# Fitting a nanobody to a greasy patch with a charged rim

A hydrophobic patch surrounded by charges sets a binder two tasks. It must cover the nonpolar surface, and it must accommodate nearby charged groups that are costly to pull out of water. The site here, on a response regulator from Cyclobacteriaceae, posed that problem, with helical leucines lying near several lysines and a loop aspartate.

Target sequence: MKRSFLVVDDHAIVRYGVALLLKKWYLNPVIYQVGNLKDALGILGGKQVDLVFLDINIPDGRGTDMVHDIKKVNDLTKILVFSALDEEHFASRYLLAGVDGYVHKFSEEKVIQIAIDIILRSGKYVSAKAKEALLGAVLNQEIANPLDRLSARELEIASLLVKGFGNLEISNRFNIHASTVSTYKSRIYEKLNVDNIISLAELFAVNRNVG

Starting nanobody: QVQLQESGGGLVMTGGSLRLSCAVSGRTSGDLLMAWFRQAPGKEREFVSGMSRSGGYTYSADSVKDRFTISRDKTKNTVYLQMNSLKPEDTAVYYCAATRYDLLLEDIIRLIMKYWGQGTQVTVSS

This is the structural model for those sequences.
């Protein structure tokens, strides 16, 4: 059977690597490659695509909103998140949003192949690690919205950090000392179990839409 | 906010058929993932069949997958469970459930359900 794929990633080397693997595993595959969400939606609106490889860290990325955008174009489209962000912190929210699998970019070739095969057979690829994280999040009610753990001030500061504001800009906006901003930042990171701004931004994007 | 009401249960002979209905009211935004569960006396509530938010993907437990079919009529806001070739072991209270999440994974699905109906009794006699 002739399969069609869409690879969405702003790094050409990643797109080429995925394309090479697909050509190795499938007979005469049709492979579309784009660097952003807008172009991906354009392809999906006009072409048959069996599986989307979705990098969640792309220039016009919108967290789990991207999943909803893709499904609005064709709600039968299969989505495999292909990400450098770790499964333990991110897989559950994308799976809950409706993706068909989550695989780390540096996974062994065999793992990537197995994930694709399961998804194309109308299954879900959920690794043991991702399932454990998902179960933990559900049982601990972290799915309800972890941003609710933040105080009102912490949430205000976190939202500005996500928008790209620096410590000085935040300090001036709230008329607080820069060292106080650093203290809030540390508490926000601790409460949300994140260790960098990219992870914080993704947490905001995901929880805006999961509810 | 979302309310679910099951109907269509009853007594049926082995080998018979029933169609359960689940009326959905009080909608919020968008479609919901819909699922049927059942609970026999002294047993835990178990997953039976589910349908993704779009309706494009369905999944049923192995014990029923060739006999039970989930479907939806969006114009009536109603989800159905067509149950064929019924067996005594299918005797249970059947529950309709729904969530805004879009994950049909049997091990997790019960835990992510947010809305539950009251249940409808199905009794399959020999």
């Amino acid at each position: 059977m002739k399969r069609s794929f869409l690879v969405v990633d702003d790094h050409a080397i990643v797109r080429y690597g995925v394309a090479l693997l697909l050509k190795k595993w499938y007979l005469n595959p049709v492979i579309y490659q784009v660097g952003n969400l807008k172009d991906a939606l354009g392809i999906l609106g006009g072409k048959q695509v069996d599986l989307v490889f979705l990098d969640i860290n792309i220039p016009d990325g919108r967290g789990t909103d991207m999943v909803h955008d893709i499904k609005k174009v064709n709600d039968l489209t299969k989505i495999l998140v292909f990400s450098a962000l770790d499964e333990e912190h991110f897989a559950s929210r994308y799976l809950l949003a409706g993706v068909d699998g989550y695989v780390h970019k540096f996974s062994e070739e065999k793992v990537i192949q197995i994930a694709i095969d399961i998804i194309l057979r109308s299954g879900k690829y959920v690794s043991a690690k991702a399932k454990e994280a998902l179960l933990g999040a559900v049982l601990n009610q972290e799915i309800a919205n972890p941003l609710d753990r933040l105080s009102a001030r912490e949430l205000e500061i976190a939202s500005l950090l996500v928008k790209g504001f620096g410590n000085l800009e935040i300090s001036n906006r709230f008329n607080i000392h820069a060292s106080t901003v650093s203290t809030y930042k540390s508490r926000i990171y601790e409460k949300l179990n994140v260790d960098n701004i990219i992870s914080l931004a993704e947490l905001f994007a995901v929880n805006r839409n999961v509810g | 906010q979302v309310q679910l009401q099951e109907s269509g249960g009853g007594l049926v002979m082995t080998g018979g058929s029933l169609r359960l209905s689940c009326a959905v009211s009080g909608r919020t935004s968008g479609d919901l993932l819909m699922a049927w569960f059942r609970q026999a006396p002294g047993k835990e509530r178990e997953f039976v069949s589910g349908m993704s938010r779009s309706g494009g993907y369905t999944y049923s437990a192995d014990s029923v997958k060739d006999r039970f079919t989930i479907s939806r009529d969006k114009t009536k806001n109603t989800v159905y469970l067509q149950m064929n070739s019924l067996k005594p072991e299918d005797t249970a209270v059947y529950y309709c459930a729904a969530t805004r999440y879009d994950l049909l994974l049997e091990d997790i699905i019960r835990l992510i359900m947010k809305y539950w109906g009251q249940g409808t009794q199905v009794t399959v006699s020999s």

All structures and changes in binding were computed, not measured. Residues are numbered sequentially along each chain, without an antibody scheme.

At the start, the nanobody's CDR3 loop laid Y101, L103, L105, I108, L111 and I112 against a target surface that included L95, L96, V126, L134, L135 and V138. CDR2 reached the target's D75 and S122. Each mutant was compared with the best design so far, called the working design.

## The CDR3 leucines and the CDR2 edge

L103F/L105I was predicted to bind far worse than the starting design. The binder's L103 had rested among the target's L95, L96, K124 and L134, with L105 against target V126. The mutant had no reliable docking pose, so its contacts could not be read. A bulkier ring and a newly branched neighbour may have spoiled the fit, but their effects could not be separated.

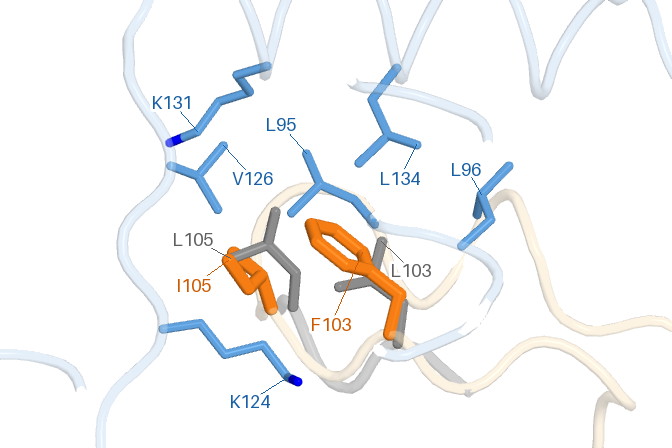
L103F/L105I near target L95, L96, V126 and L134, with old side chains in gray, new ones in orange and target residues in blue. Only one of the repeated predictions is pictured each time, with dashes for its possible hydrogen bonds; the text follows the consensus of the predictions, so the two can differ.

T28N/S54R was predicted to improve binding and became the working design. Position 28, in CDR1, made no lasting contact in either form. In CDR2, serine 54 had touched only the target's D75, whereas arginine also lay against K71 and K72, and binder G55 gained a backbone hydrogen bond to D75. Arginine's reach, and a charge that suits a nearby aspartate, make it the likelier contributor despite the lysines.

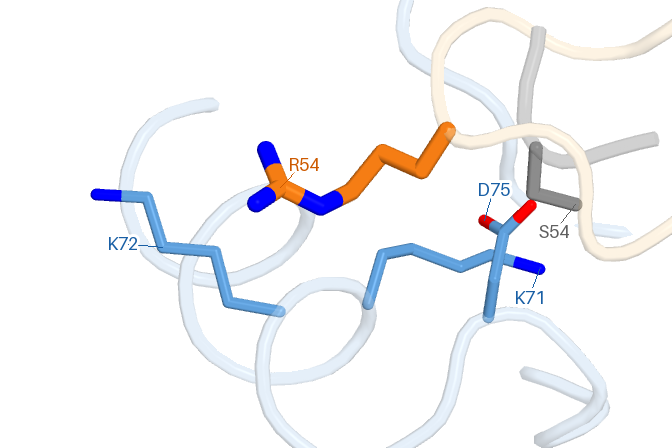
S54R beside target K71, K72 and D75.

## The polar rim

Y57W/D102G was a poorer predicted binder and was dropped. The binder's Y57 had only grazed target D75, K78 and S122, and tryptophan found no stable partner. Binder D102 had made backbone hydrogen bonds with target L96 and G98. Glycine removed a negative charge close to target D75 but kept only the L96 bond. The binder's R54 also lost target K71, and G55 lost its bond to D75. Those losses, perhaps with a floppier CDR3, may have outweighed any relief of repulsion.

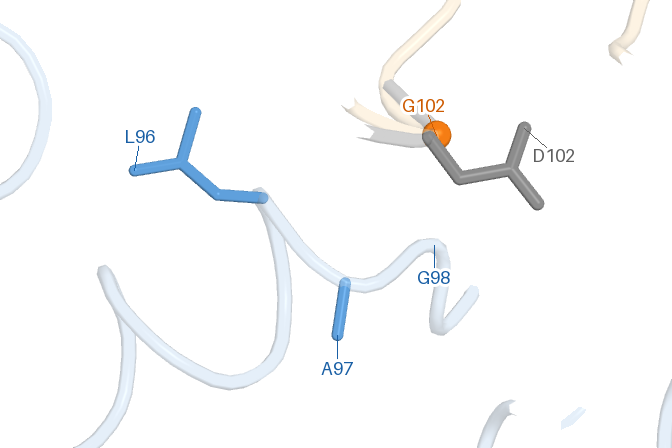
D102G beside target L96, A97 and G98.

D102G/D107N was predicted to weaken binding greatly. Glycine again gave up the contacts with target G98. Further along CDR3, D107 had formed a salt bridge with target K131, which neutral asparagine only brushed. Losing that bridge with nothing in return may explain the steeper fall, although neither change was tested alone.

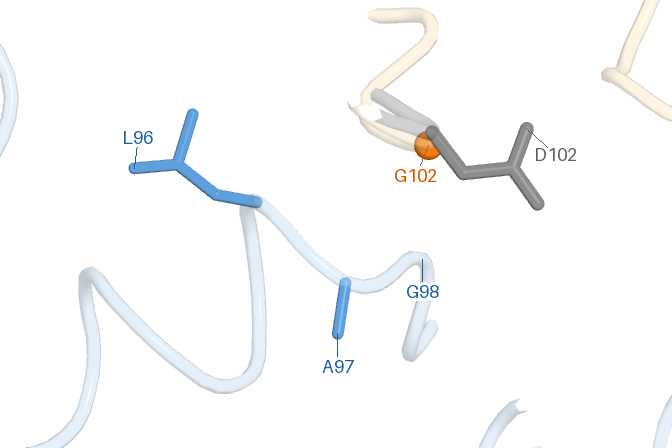
D102G, from the D102G/D107N mutant, with target L96, A97 and G98.

R53L/Y57F was far inferior by the score and could not be placed on the target with confidence. In CDR2, R53 had made no persistent contact and Y57 only faint ones, so the contacts did not explain a loss this large.

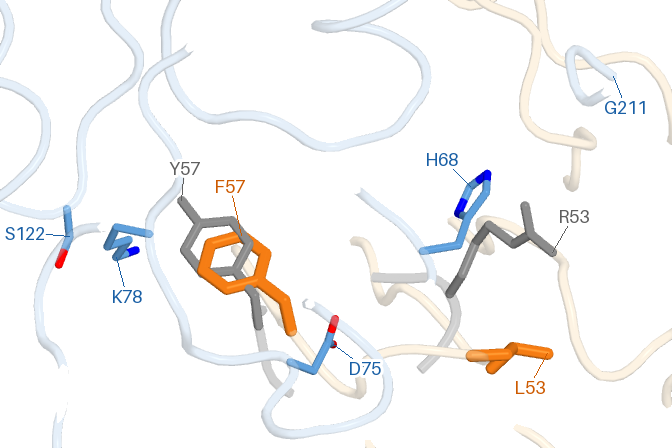
R53L/Y57F laid onto the earlier design's pose, with target H68, D75, K78 and S122.

S52K/D107Q left predicted binding about unchanged and was not kept. The binder's S52 had hydrogen-bonded to target D75. Lysine instead formed a salt bridge with target D100 and a hydrogen bond to the G98 backbone, while approaching the like charges of K71 and K124. Glutamine 107 scarcely reached target K131. Binder R54 also left target K71 and K72, and binder G56 lost its backbone bond to D75. The gains and losses apparently cancelled.

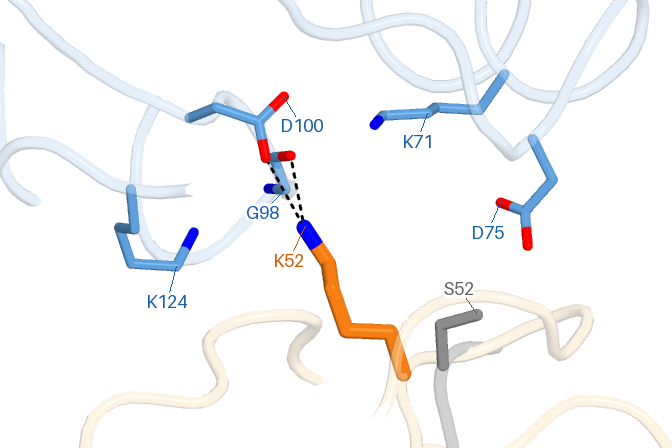
S52K among target K71, D75, G98, D100 and K124.

## The CDR3 face over L96 and L134

R54N/Y101L was predicted to impair binding severely. Asparagine 54 hydrogen-bonded to the target's D75 backbone and touched L76, but did not reach K71 or K72. The binder's Y101 had lain against target L96 and I143 and bonded to the I143 backbone, whereas leucine kept only L96. The pose moved, and new contacts around target S122 to K124 came at the cost of hydrogen bonds from binder S52, G55 and G56 to D75. Shortening both side chains probably loosened two footholds at once.

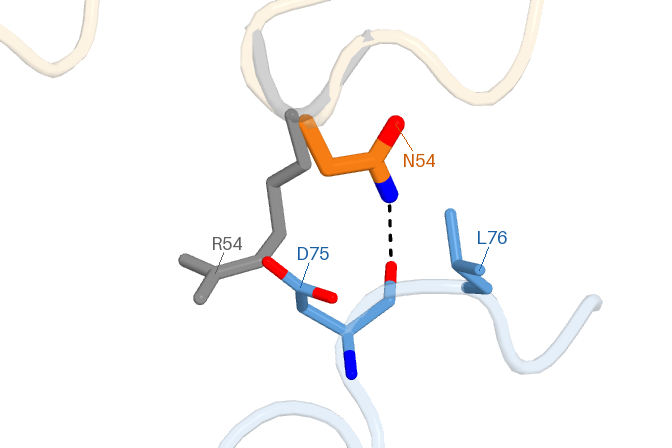
R54N with target D75 and L76, the old binder laid onto the new pose.

L103F/I109L was predicted to bind worse. Phenylalanine kept leucine's contacts with target L95, L96 and L134 and added V126, while binder position 109 had no regular target partner before or after. Touching more residues did not help. The ring may have fitted less comfortably than leucine, or the change at 109 may have disturbed the loop.

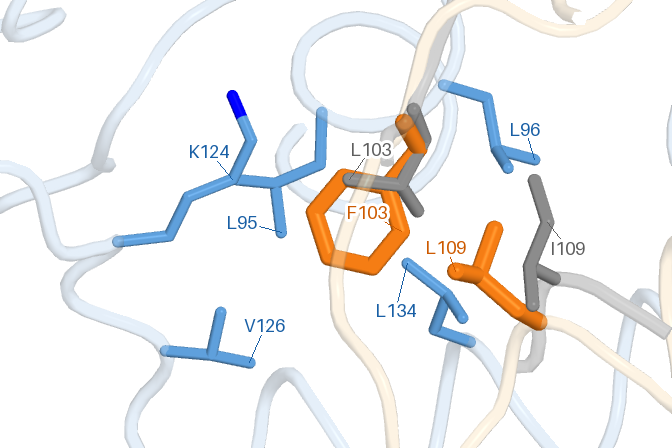
L103F/I109L with target L95, L96, K124, V126 and L134.

Y101I/L105W was a much poorer predicted binder, with no trustworthy pose. Isoleucine lacked the reach and hydroxyl of the tyrosine that had engaged target I143. Tryptophan put a large ring where the binder's L105 had only skimmed target K124 and V126. Either change could have upset the seating of CDR3.

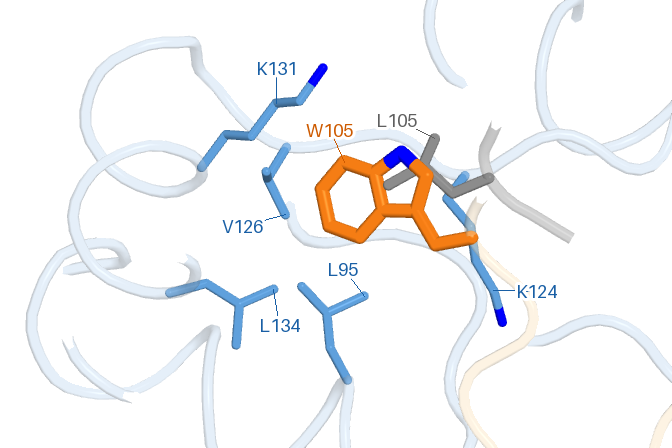
L105W with target L95, K124, V126, K131 and L134.

Y101K/I108V was inferior by the score. Lysine still lay against target L96 and I143 but made no hydrogen bond to the I143 backbone. Valine, one carbon smaller than isoleucine, still met target L134 and L135. Binder D107 added packing against target K131, while G55 lost its bond to D75. Thinner coverage of the same nonpolar residues is a plausible cause.

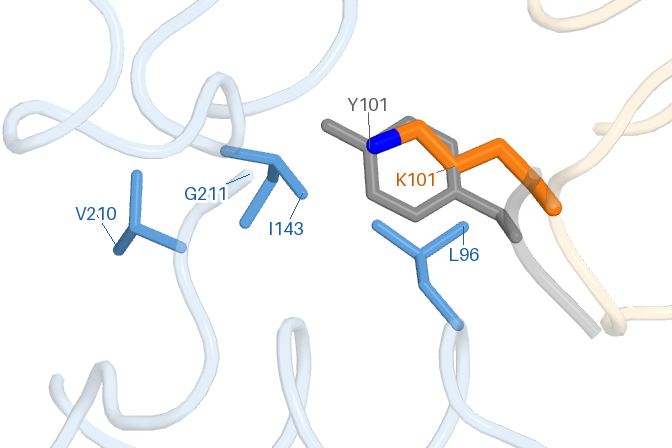
Y101K with target L96, I143, V210 and G211.

## The K131 helix and the flanking positions

D107W/L111K was predicted to strengthen binding and became the working design. Tryptophan replaced the salt bridge to target K131 with packing against K131, L134 and L135. Lysine 111 kept leucine's contact with target V138 but lost L139. The pose shifted, and the hydrogen bonds from binder S52 to target D75 and from Y101 to I143 disappeared.

A lysine offers a hydrocarbon stem as well as a charge, and an exposed salt bridge is often worth little against competing water. Covering the stem of K131 and two leucines with a broad ring probably paid better, though L111K may also have contributed.

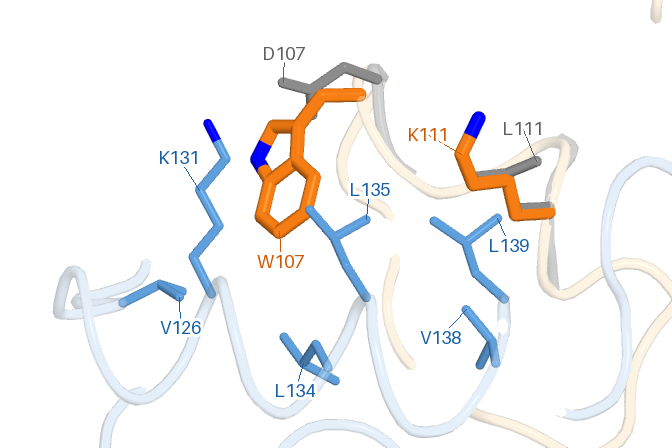
D107W/L111K with target K131, L134, L135, V138 and L139, the old binder laid onto the new pose.

Y57S/L104I was a better predicted binder and was carried forward in turn. Binder position 57 exchanged a glancing contact with target S122 for one with D75, and position 104 remained at the fringe of target K124. The pose moved again. Removing a large, little-used ring may have let the nanobody settle differently, but these sparse contacts did not account for the gain.

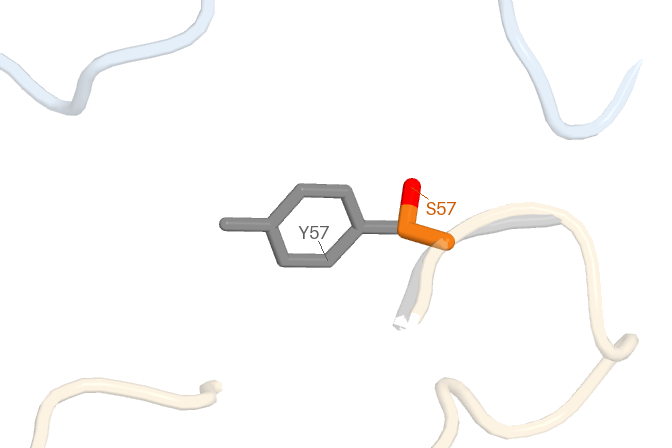
Y57S, the old binder laid onto the new pose, with no target residue close enough to draw.

## Position 103 and its neighbours

R100Q/L103M was roughly level by the score, so the working design stayed. Binder position 100 had no sustained contact with either side chain. Methionine kept leucine's contacts with target L95, L96 and L134 but not K124. Binder Y101 regained target I143, while D102 stopped packing against G98. A flexible nonpolar chain of similar size seemed an adequate substitute for leucine.

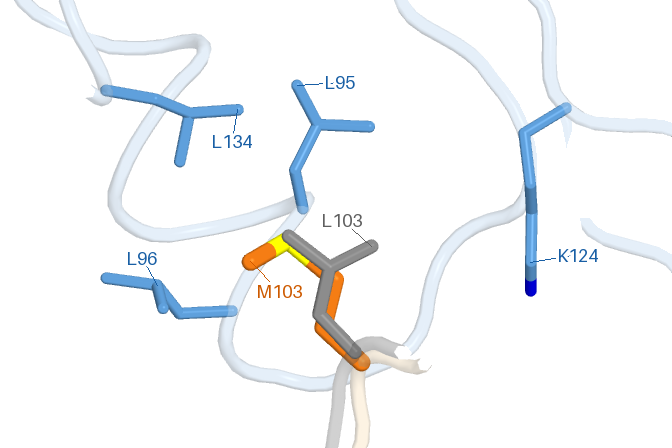
L103M with target L95, L96, K124 and L134.

G56R/L103N was predicted to bind much worse. The binder's G56 had made a backbone hydrogen bond to target D75, which arginine replaced with packing alone. Asparagine 103 hydrogen-bonded to target K124 and the backbones of L95 and V99, and touched G98, but gave up packing on L95, L96 and L134. The pose shifted, and binder D102 no longer packed against target G98. The new hydrogen bonds probably could not repay the lost nonpolar burial, and replacing the glycine may have added to the cost.

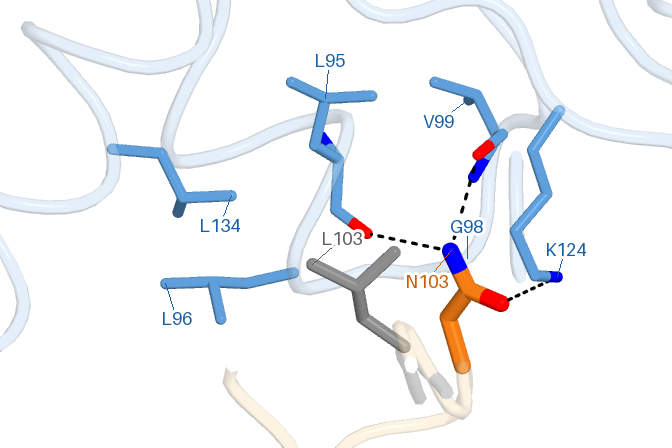
L103N with target L95, L96, G98, V99, K124 and L134.

L105R/I108L was predicted to impair binding. Arginine 105 kept leucine's contact with target K124 and added a hydrogen bond to its backbone. Leucine 108 held target L134 but lost V138, which isoleucine had reached. In the altered pose, binder Y101 gained target I143 and W107 gained V126. A positive charge beside K124, or poorer coverage of the helix, may have outweighed these additions.

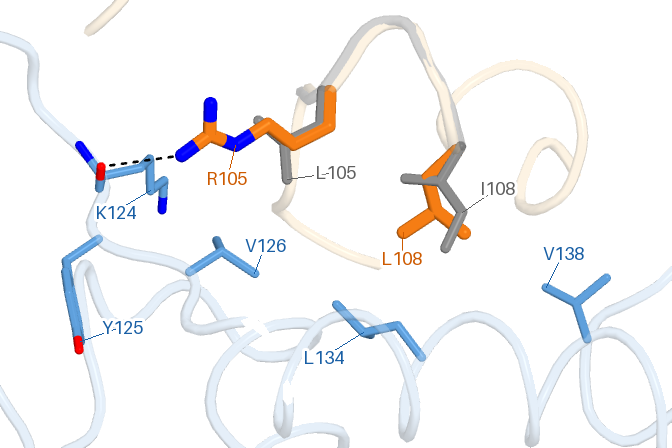
L105R/I108L with target K124, V126, L134 and V138, the old binder laid onto the new pose.

## The whole interface

The best design overall carried T28N/S54R/Y57S/L104I/D107W/L111K. It was predicted to bind far better than the start, although confidence in its modelled interface was only moderate.

Final nanobody: QVQLQESGGGLVMTGGSLRLSCAVSGRNSGDLLMAWFRQAPGKEREFVSGMSRRGGSTYSADSVKDRFTISRDKTKNTVYLQMNSLKPEDTAVYYCAATRYDLILEWIIRKIMKYWGQGTQVTVSS

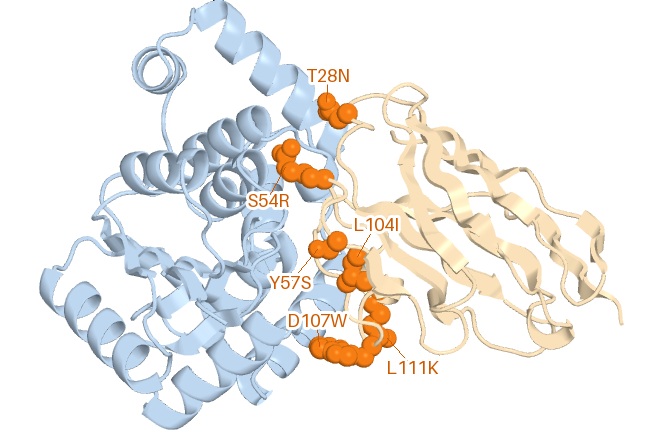
The final complex, with the target in pale blue, the binder in pale orange and side chains that differ from the start as orange spheres.

## What this target wants from a binder

Because changes came in pairs, preferences at single positions remain inferences. The predictions favor broad nonpolar coverage by CDR3. That means leucine or methionine at binder position 103 against target L95, L96 and L134, tryptophan at 107 across K131, L134 and L135, and isoleucine at 108 against L134 and V138. Binder Y101 and I112 cover target L96, L105 meets K124, and K111 meets V138.

At the rim, the predictions favor a long arginine at binder position 54, spanning target K71, K72 and D75. They also favor keeping G56 and D102, whose backbones bond to target D75 and L96 respectively. A small serine suffices at binder position 57.

The changes to avoid, on this computed evidence, are a polar or aromatic residue at binder position 103, glycine at 102, and substitutions at 101, 105 or 108, all of which appeared only in poorer predicted binders. An added hydrogen bond or salt bridge did not guarantee a gain, and the predictions give little reason to trade nonpolar packing for one.